Designing a nanobody against a Campylobacterales nucleoside 2-deoxyribosyltransferase

The target was a nucleoside 2-deoxyribosyltransferase from Campylobacterales. Its site for the nanobody spanned helices and loops, mixing hydrophobic side chains with acidic ones and exposed backbone. Every structure and binding effect described here was computed, and none was measured in a laboratory.

Target sequence: MPTGYSFKKNEVFIGMQFKDMDDIYEVLKKSCEENGLNATRVDELVNAGSIIDDIEKLIEEAEFIIIDLSHSNPNVYYELGYAFGAENRAEDILLLAKEGTELHFDVKHRRVLFYKDAYDLQKQLKAKLPKFIEDGRK

Starting nanobody, numbered sequentially rather than by an antibody scheme: QVQLVESGGGLVRTGGSLRLSCAASGSDVSIVIAKWYRQAPGLQREWIATITRSGRTEYASSVEGRFTGSRENEETVYLYLNNLEPEDTAVYYCEVFIYETFTIYWGQGTQVTVSS

Folding the sequences together gives this model.
């Protein structure tokens, strides 16, 4: 059954560590734009309201969620747990990690797209993002 | 443990300027969203500015054009207060979201007093 949330079509939430990840974020934004999607990371929230409420709403309302697990940051795993709290979203979540990233046991049964660098990620997303979108919209 | 240090408040004359600073102490933290609020005696706390790591800014209409927020680095943000008026007298607070702790932090406030 659907979660009962009204998803914002074409909106993508990006969860990732910020430090040293600017090139990866730019690739994600551009790859999403090339597929008609609008990618938003939490640092694009400018509203006057509660920061935490706005972040949670952003995650709940996004049609798709992309989570980068690189650096094994515990707070990225927190965002992942929040997103997976609605089990109907498994097809709406794309997991990424740089090659060599040690994955937490909770995500080892999940499909993770491993990439070497920003250029490799761009190439892989060009090939794989359209199918991910199609699958999530079924 | 992350703590915020606010500074830069003080007494200035009407038309003067101040720079407020909000700095996060702690190892390897990034201020992702910073918001500035103020509270004058007897009034409700008022949101006045948002500055994000991506460089986006938004201001309350009461301060737009006079106040400018900026980001110095991962741990420090500024609020430039220009053309100050007595009505700007308040305690100014910063509220920051830090991704590494996924938590909101508030500073203790810094007093700004604008005299005629």
């Amino acid at each position: 059954m659907p979660t009962g949330y009204s998803f914002k079509k074409n909106e993508v939430f990006i969860g990732m560590q910020f430090k040293d990840m600017d090139d990866i974020y730019e690739v994600l934004k551009k790859s999403c734009e090339e597929n008609g999607l609008n990618a938003t990371r939490v640092d694009e929230l400018v509203n006057a309201g509660s920061i935490i409420d706005d972040i949670e709403k952003l995650i709940e309302e996004a049609e798709f969620i992309i989570i980068d697990l690189s650096h094994s940051n515990p707070n990225v795993y927190y965002e992942l747990g929040y997103a997976f709290g609605a089990e109907n979203r498994a097809e709406d979540i794309l997991l990424l990690a740089k090659e060599g990233t040690e994955l937490h046991f909770d995500v080892k049964h999940r499909r993770v797209l491993f990439y070497k660098d920003a250029y490799d990620l761009q190439k892989q997303l060009k090939a794989k993002l359209p199918k991910f979108i199609e699958d999530g919209r079924k | 443990q992350v703590q915020l240090v606010e500074s830069g408040g003080g007494l200035v004359r009407t038309g003067g300027s101040l720079r407020l600073s909000c700095a996060a102490s702690g190892s390897d933290v990034s201020i992702v969203i910073a918001k500035w609020y103020r509270q004058a005696p007897g009034l409700q706390r008022e949101w006045i500015a948002t500055i994000t790591r991506s460089g986006r800014t938004e201001y309350a209409s009461s301060v737009e054009g006079r106040f400018t927020g900026s980001r110095e680095n991962e741990e420090t943000v500024y609020l430039y207060l220009n053309n100050l008026e007595p009505e700007d007298t308040a305690v100014y607070y910063c509220e920051v979201f830090i991704y590494e702790t996924f938590t909101i932090y508030w500073g203790q406030g810094t007093q700004v007093t604008v005299s005629s």

The nanobody began with all three binding loops engaged. In CDR1, Val32 lay against the target's Phe18, while Lys35 hydrogen-bonded to the target backbone from Asn47 to Gly49. CDR2 ran beside target residues Asp43 to Val46. In CDR3, Phe97 covered the target's Ile51, Ile52 and Ile55, and Tyr99 and Phe102 met its Glu79. Each mutant was made from, and compared with, the best design so far, called the working design.

Tryptophan in place of Asp28, with serine in place of Val32, was predicted to weaken binding. In CDR1, Asp28 had formed a salt bridge with the target's Lys19, and Val32 had touched its Phe18, Val42 and Asp43. The mutant could not be placed reliably, but losing either the charge or the nonpolar contact could have been costly.

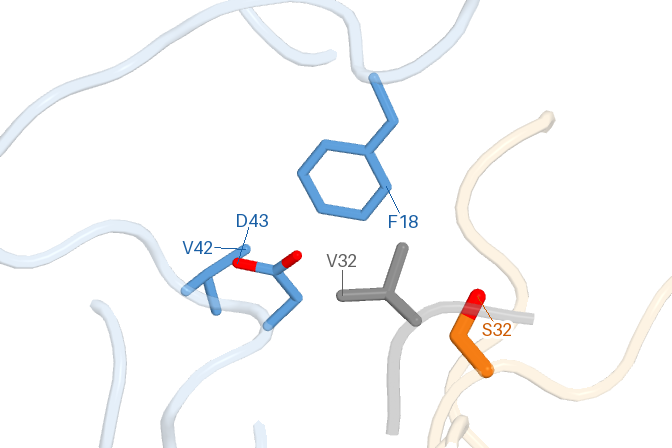
Serine in place of Val32 near target Phe18, Val42 and Asp43, with the old side chain gray, the new one orange and target residues blue. Dashes in these pictures mark polar contacts in a single prediction; the description keeps to bonds found in a majority of the models.

The calculation disfavored tryptophan in place of both Ile33 and Phe102. Ile33 in CDR1 had rested on the target's Leu45 and Ile51, and Phe102 on its Asn75, Tyr78 and Glu79. No dependable pose emerged, so crowding by the larger rings was only a possible explanation.

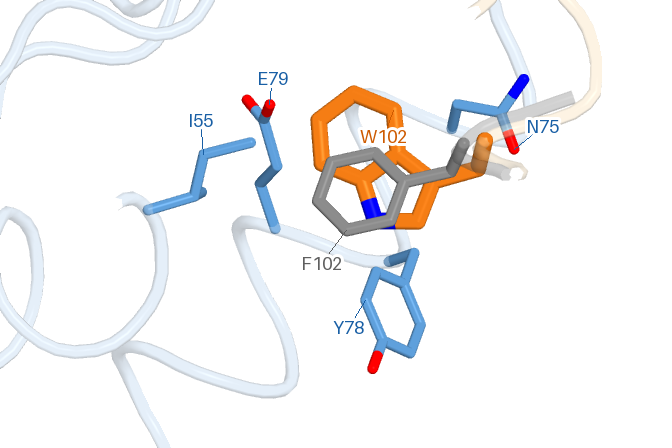
Tryptophan in place of Phe102, overlaid on the earlier pose beside target Ile55, Asn75, Tyr78 and Glu79.

Leucine in place of both Arg56 and Thr101 was predicted to strengthen binding, and both mutations entered the working design. In CDR2, Leu56 gave up arginine's hydrogen bond to the backbone of target Glu44 but stayed against Glu44 and Val46, suggesting that a nonpolar side chain sufficed there. Position 101 in CDR3 only grazed the target's Asn75 before and after. Elsewhere, Thr50 gained a hydrogen bond to the backbone of target Asn47, and the backbone of Phe102 gained one to target Asn75. Neither leucine could be credited alone.

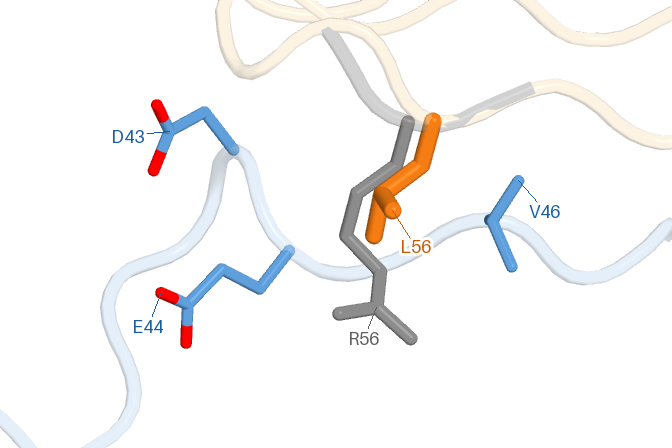
Leucine in place of Arg56, with target Asp43, Glu44 and Val46.

Isoleucine in place of Val32 and lysine in place of Arg53 were together disfavored by the calculation. Ile32 kept the target's Phe18 and Asp43 but lost Val42. Lys53 in CDR2 still touched target Phe18 but lacked arginine's salt bridge to Asp22. Keeping the positive charge was apparently not enough, perhaps because lysine has a shorter reach.

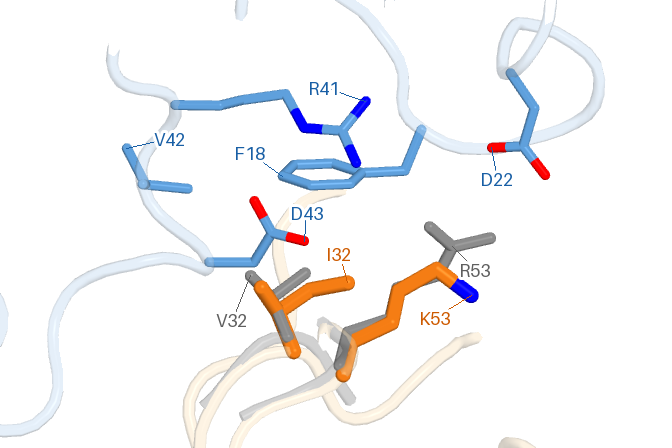
Lysine in place of Arg53 and isoleucine in place of Val32, among target Phe18, Asp22, Arg41, Val42 and Asp43.

Phenylalanine in place of Val32, with isoleucine in place of Phe102, was predicted to weaken binding greatly. The complex was too uncertain to read new contacts from. A ring may have been too bulky beside the target's Phe18, and a branched side chain may have covered its Asn75, Tyr78 and Glu79 poorly.

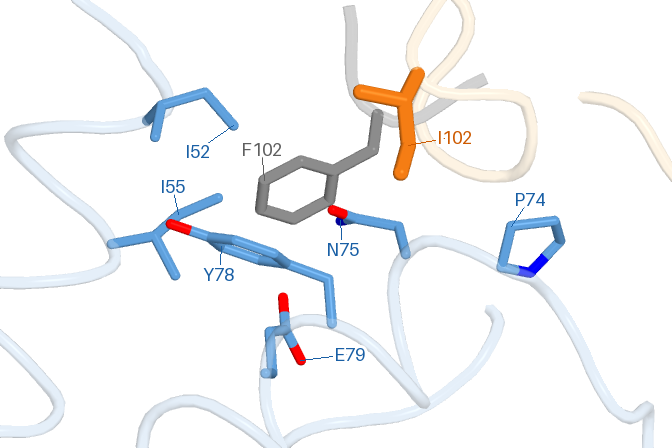
Isoleucine in place of Phe102, near target Asn75, Tyr78 and Glu79.

The calculation favored aspartate in place of Ser30 with tyrosine in place of Phe102, and both were carried forward. Ser30 in CDR1 had brushed the target's Lys19, whereas Asp30 made no steady contact. Tyr102 kept the ring against target Asn75, Tyr78 and Glu79 and added a hydrogen bond to Glu79, although its backbone bond to Asn75 disappeared. A hydroxyl donating to a carboxylate was the likelier source of the gain, which came even as Tyr99 lost touch with target Met16 and Gln17.

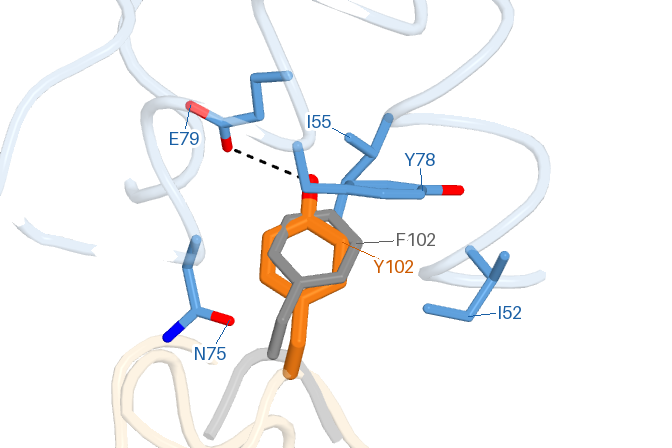
Tyrosine in place of Phe102, with target Ile52, Ile55, Asn75, Tyr78 and Glu79.

Arginine in place of Ile33 and lysine in place of Phe97 were strongly disfavored by the calculation. In the working design, both original residues touched the target's Val42 and Ile51, and Phe97 also reached Ile52 and Ile55. The mutant had no trustworthy pose, plausibly because burying charges on this hydrophobic patch would strip them of water with little in return.

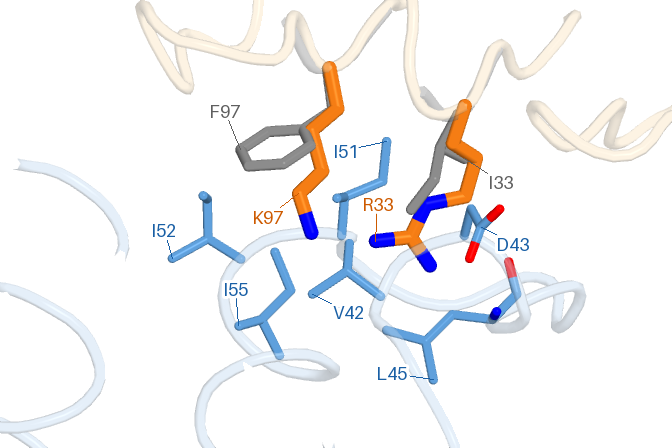
Lysine in place of Phe97 and arginine in place of Ile33, overlaid on the earlier pose near target Val42, Ile51, Ile52 and Ile55.

With methionine in place of Leu56 and serine in place of Phe97, binding was predicted to weaken sharply. The new contacts could not be established. Methionine might have served much like leucine against target Glu44 and Val46, so suspicion fell mainly on serine, which is small and polar for covering the target's isoleucines.

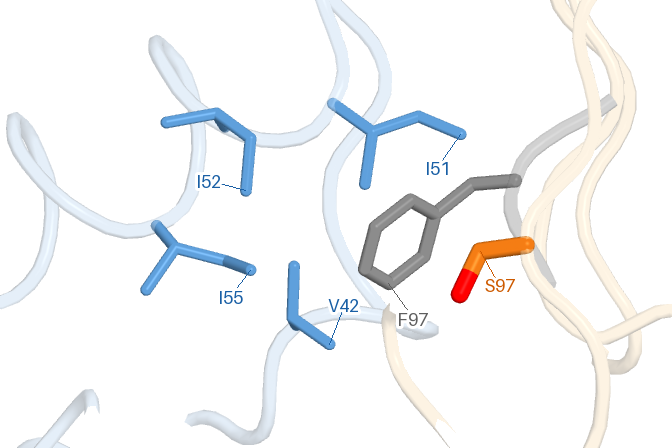
Serine in place of Phe97, with target Val42, Ile51, Ile52 and Ile55.

Valine in place of Ile33, with leucine in place of Tyr102, was heavily disfavored by the calculation. The shorter Val33 retained target Ile51 but no longer reached Val42. Leu102 stayed against target Asn75 and Tyr78 but lost both packing and hydrogen bonding with Glu79. The nanobody's Glu95 and Ile104 also came away from target Ile51. Hydrophobic character alone seemed insufficient without the reach of the original side chains.

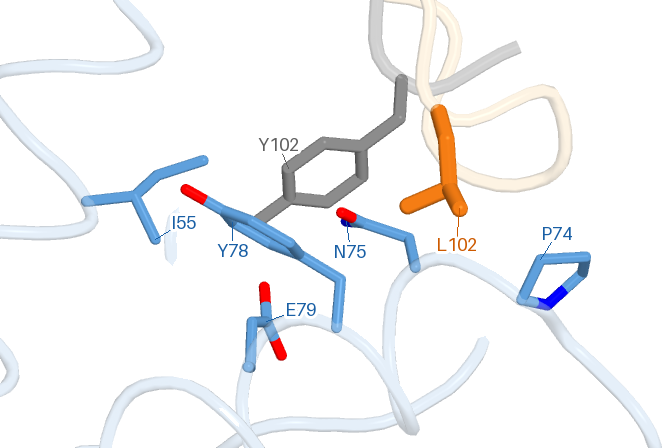
Leucine in place of Tyr102, near target Asn75, Tyr78 and Glu79.

Histidine in place of Arg53 and leucine in place of Tyr99 were predicted to weaken binding. His53 hydrogen-bonded to the target's Asp43 and removed a like-charge approach to its Arg41, but gave up the Asp22 salt bridge. Leu99 kept target Phe18 and Asn75 as neighbors while losing Val76 and the hydrogen bonds to Asn75 and Glu79. These losses apparently outweighed what histidine offered.

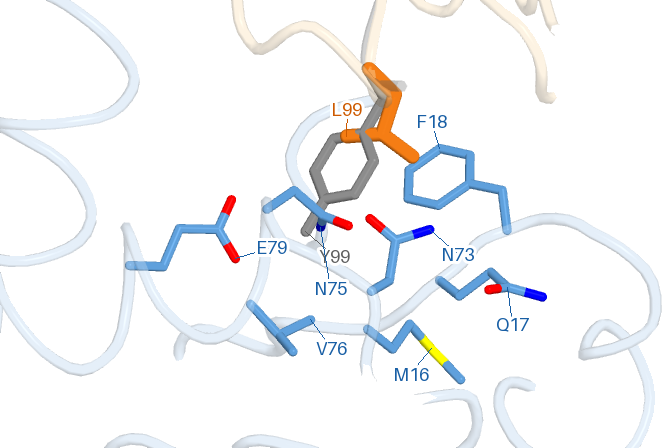
Leucine in place of Tyr99, near target Phe18, Asn75, Val76 and Glu79.

The calculation strongly disfavored leucine in place of Tyr99 combined with alanine in place of Tyr102. Both tyrosines had lain against the target's Asn75 and hydrogen-bonded to its Glu79. No reliable arrangement was found, consistent with CDR3 losing much of its hold once both rings and their hydroxyls were gone.

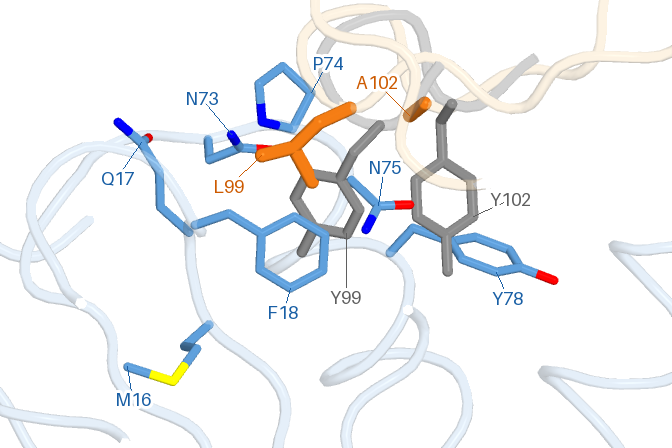
Leucine in place of Tyr99 and alanine in place of Tyr102, near target Phe18, Asn75 and Tyr78.

Arginine in place of Ser54, with leucine in place of Tyr99, was predicted to weaken binding greatly. In CDR2, Arg54 traded serine's hydrogen bond to the backbone of target Asp43 for a salt bridge with Glu44, but also came near the positively charged Arg41. Leu99 again lost target Val76 and Glu79, and Tyr102 lost its own bond to Glu79. A new salt bridge thus did not guarantee a better prediction.

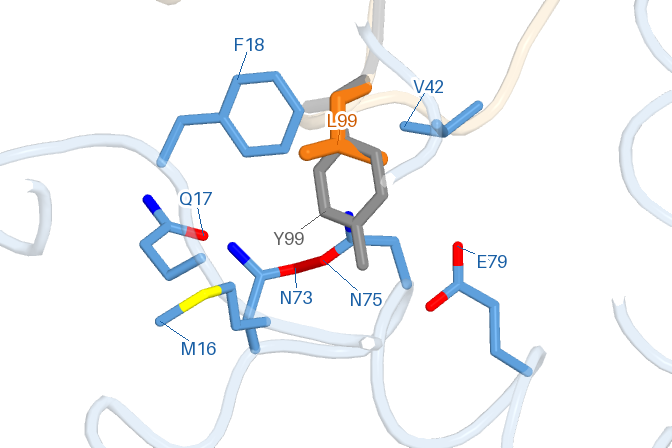
Leucine in place of Tyr99, near target Phe18, Val42, Asn75 and Glu79.

Tryptophan in place of Glu58 and isoleucine in place of Glu95 were strongly disfavored by the calculation. Glu58 in CDR2 had touched the target's Val46, and Glu95 in CDR3 its Ile51. Nonpolar replacements might seem suited to those partners, but the mutant yielded no credible pose, and the earlier contacts did not explain the result.

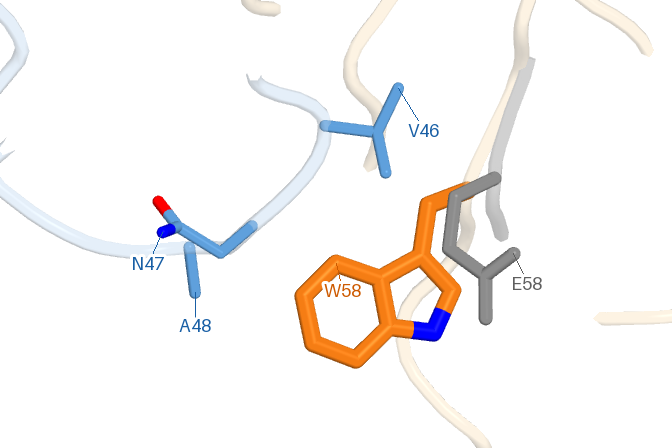
Tryptophan in place of Glu58, beside target Val46, Asn47 and Ala48.

With tyrosine in place of Phe97 and histidine in place of Tyr99, binding was predicted to weaken. Tyr97 still covered the target's isoleucines but lost Val42. His99 touched target Phe18 and Val42 and hydrogen-bonded to Asn75, yet neither it nor Tyr102 contacted Glu79. Losing that acidic partner was again a plausible cause.

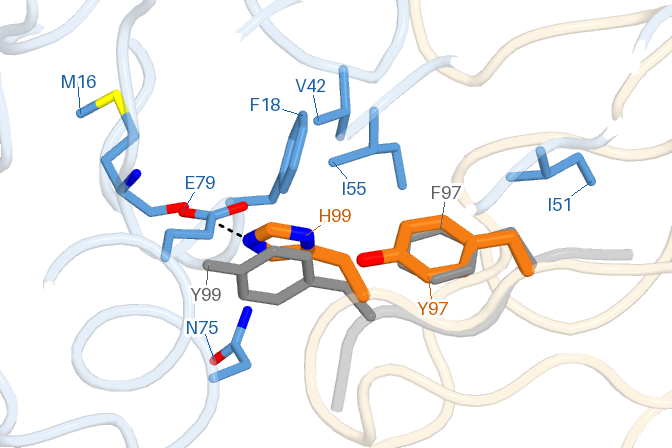
Histidine in place of Tyr99 and tyrosine in place of Phe97, near target Phe18, Val42, Ile51, Asn75 and Glu79.

The calculation disfavored phenylalanine in place of Lys35 with asparagine in place of Leu56. Phe35 lay against the target's Asn47, Ala48 and Ile51 but could not reproduce lysine's hydrogen bonds to the Asn47 and Gly49 backbone. Asn56 scarcely reached target Glu44 and Val46. Exposed backbone carbonyls need donors, so the ring's packing was probably a poor exchange, though the thinner contact at position 56 may also have mattered.

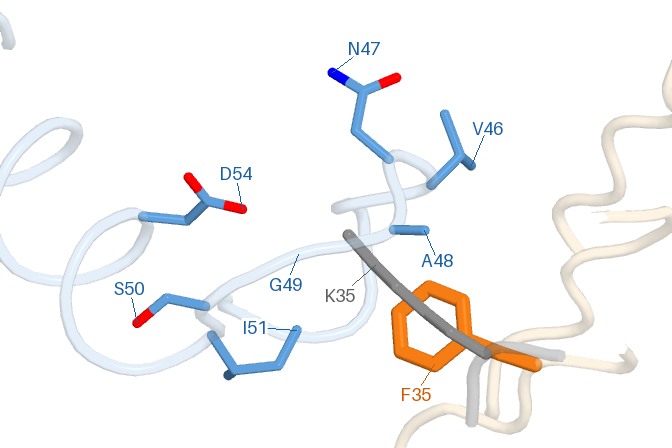
Phenylalanine in place of Lys35, near target Asn47, Ala48, Gly49 and Ile51.

Glycine in place of Thr52, with asparagine in place of Glu58, was predicted to strengthen binding greatly, and both CDR2 mutations joined the working design. Gly52 lost threonine's hydrogen bond to the backbone of target Asp43 and made only glancing contact, but Ile33 and Arg53 now settled against Asp43. Asn58 kept touching target Val46 and added a hydrogen bond to its backbone, while Lys35 gained one to the backbone of target Ala48. Glycine may have made room for its neighbors. Asparagine supplied a donor that glutamate lacked and removed a negative charge near an acidic site. The two contributions could not be separated.

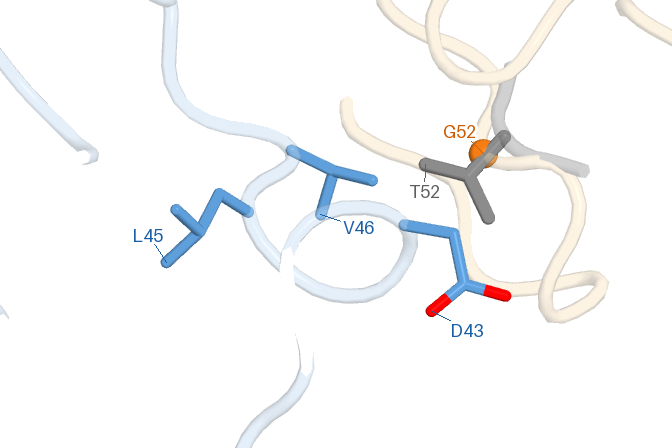
Glycine in place of Thr52, with target Asp43, Leu45 and Val46.

Serine in place of Thr50 and valine in place of Ile104 were disfavored by the calculation. Ser50 in CDR2 added a hydrogen bond to the backbone of target Val46, and Val104 in CDR3 touched target Ile52 as well as Ile51. These local gains did not explain the outcome. The cost may have lain elsewhere, since Val32 lost target Val42 and Asp43, and Lys35 lost its bond to target Ala48.

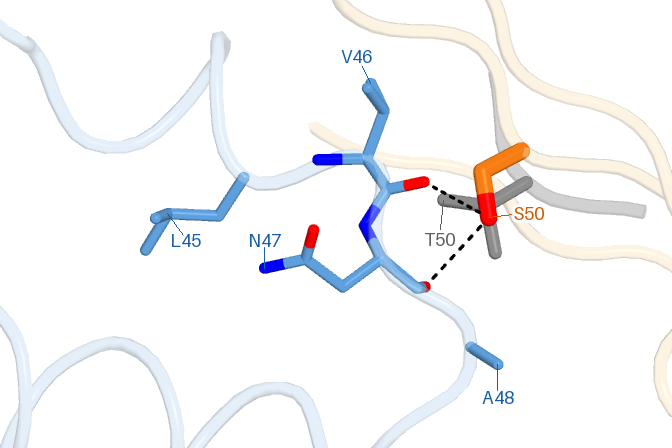
Serine in place of Thr50, beside target Leu45, Val46, Asn47 and Ala48.

The best design overall therefore carried aspartate in place of Ser30, glycine in place of Thr52, leucine in place of Arg56 and Thr101, asparagine in place of Glu58 and tyrosine in place of Phe102. The calculation strongly favored it over the start and modelled its interface with confidence.

Final sequence: QVQLVESGGGLVRTGGSLRLSCAASGSDVDIVIAKWYRQAPGLQREWIATIGRSGLTNYASSVEGRFTGSRENEETVYLYLNNLEPEDTAVYYCEVFIYELYTIYWGQGTQVTVSS

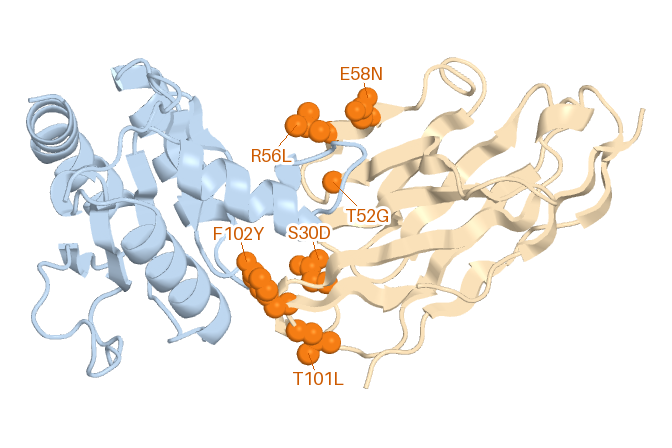
The whole final complex, with the target pale blue, the nanobody pale orange and side chains that differ from the start as orange spheres.

Although mutations came in pairs, leaving individual roles inferred, the predictions favored an aromatic CDR3: Phe97 over the target's Val42, Ile51, Ile52 and Ile55, and tyrosines at 99 and 102 lying against its Asn75 and donating hydrogen bonds to its Glu79. They favored medium-sized nonpolar residues nearby, with Val32 at target Phe18, Ile33 and Ile104 at target Ile51, and Leu56 at target Val46. The preferred polar contacts came from Lys35, Thr50 and Asn58 along the target backbone from Val46 to Gly49, Ser54 at target Asp43 and Arg53 at target Asp22, with glycine at nanobody position 52. The predictions went against designs that put charged or small polar residues on the isoleucine patch, placed bulky rings at nanobody positions 32, 33, 35 or 58, or gave up the bonds to the target's Asp22 and Glu79.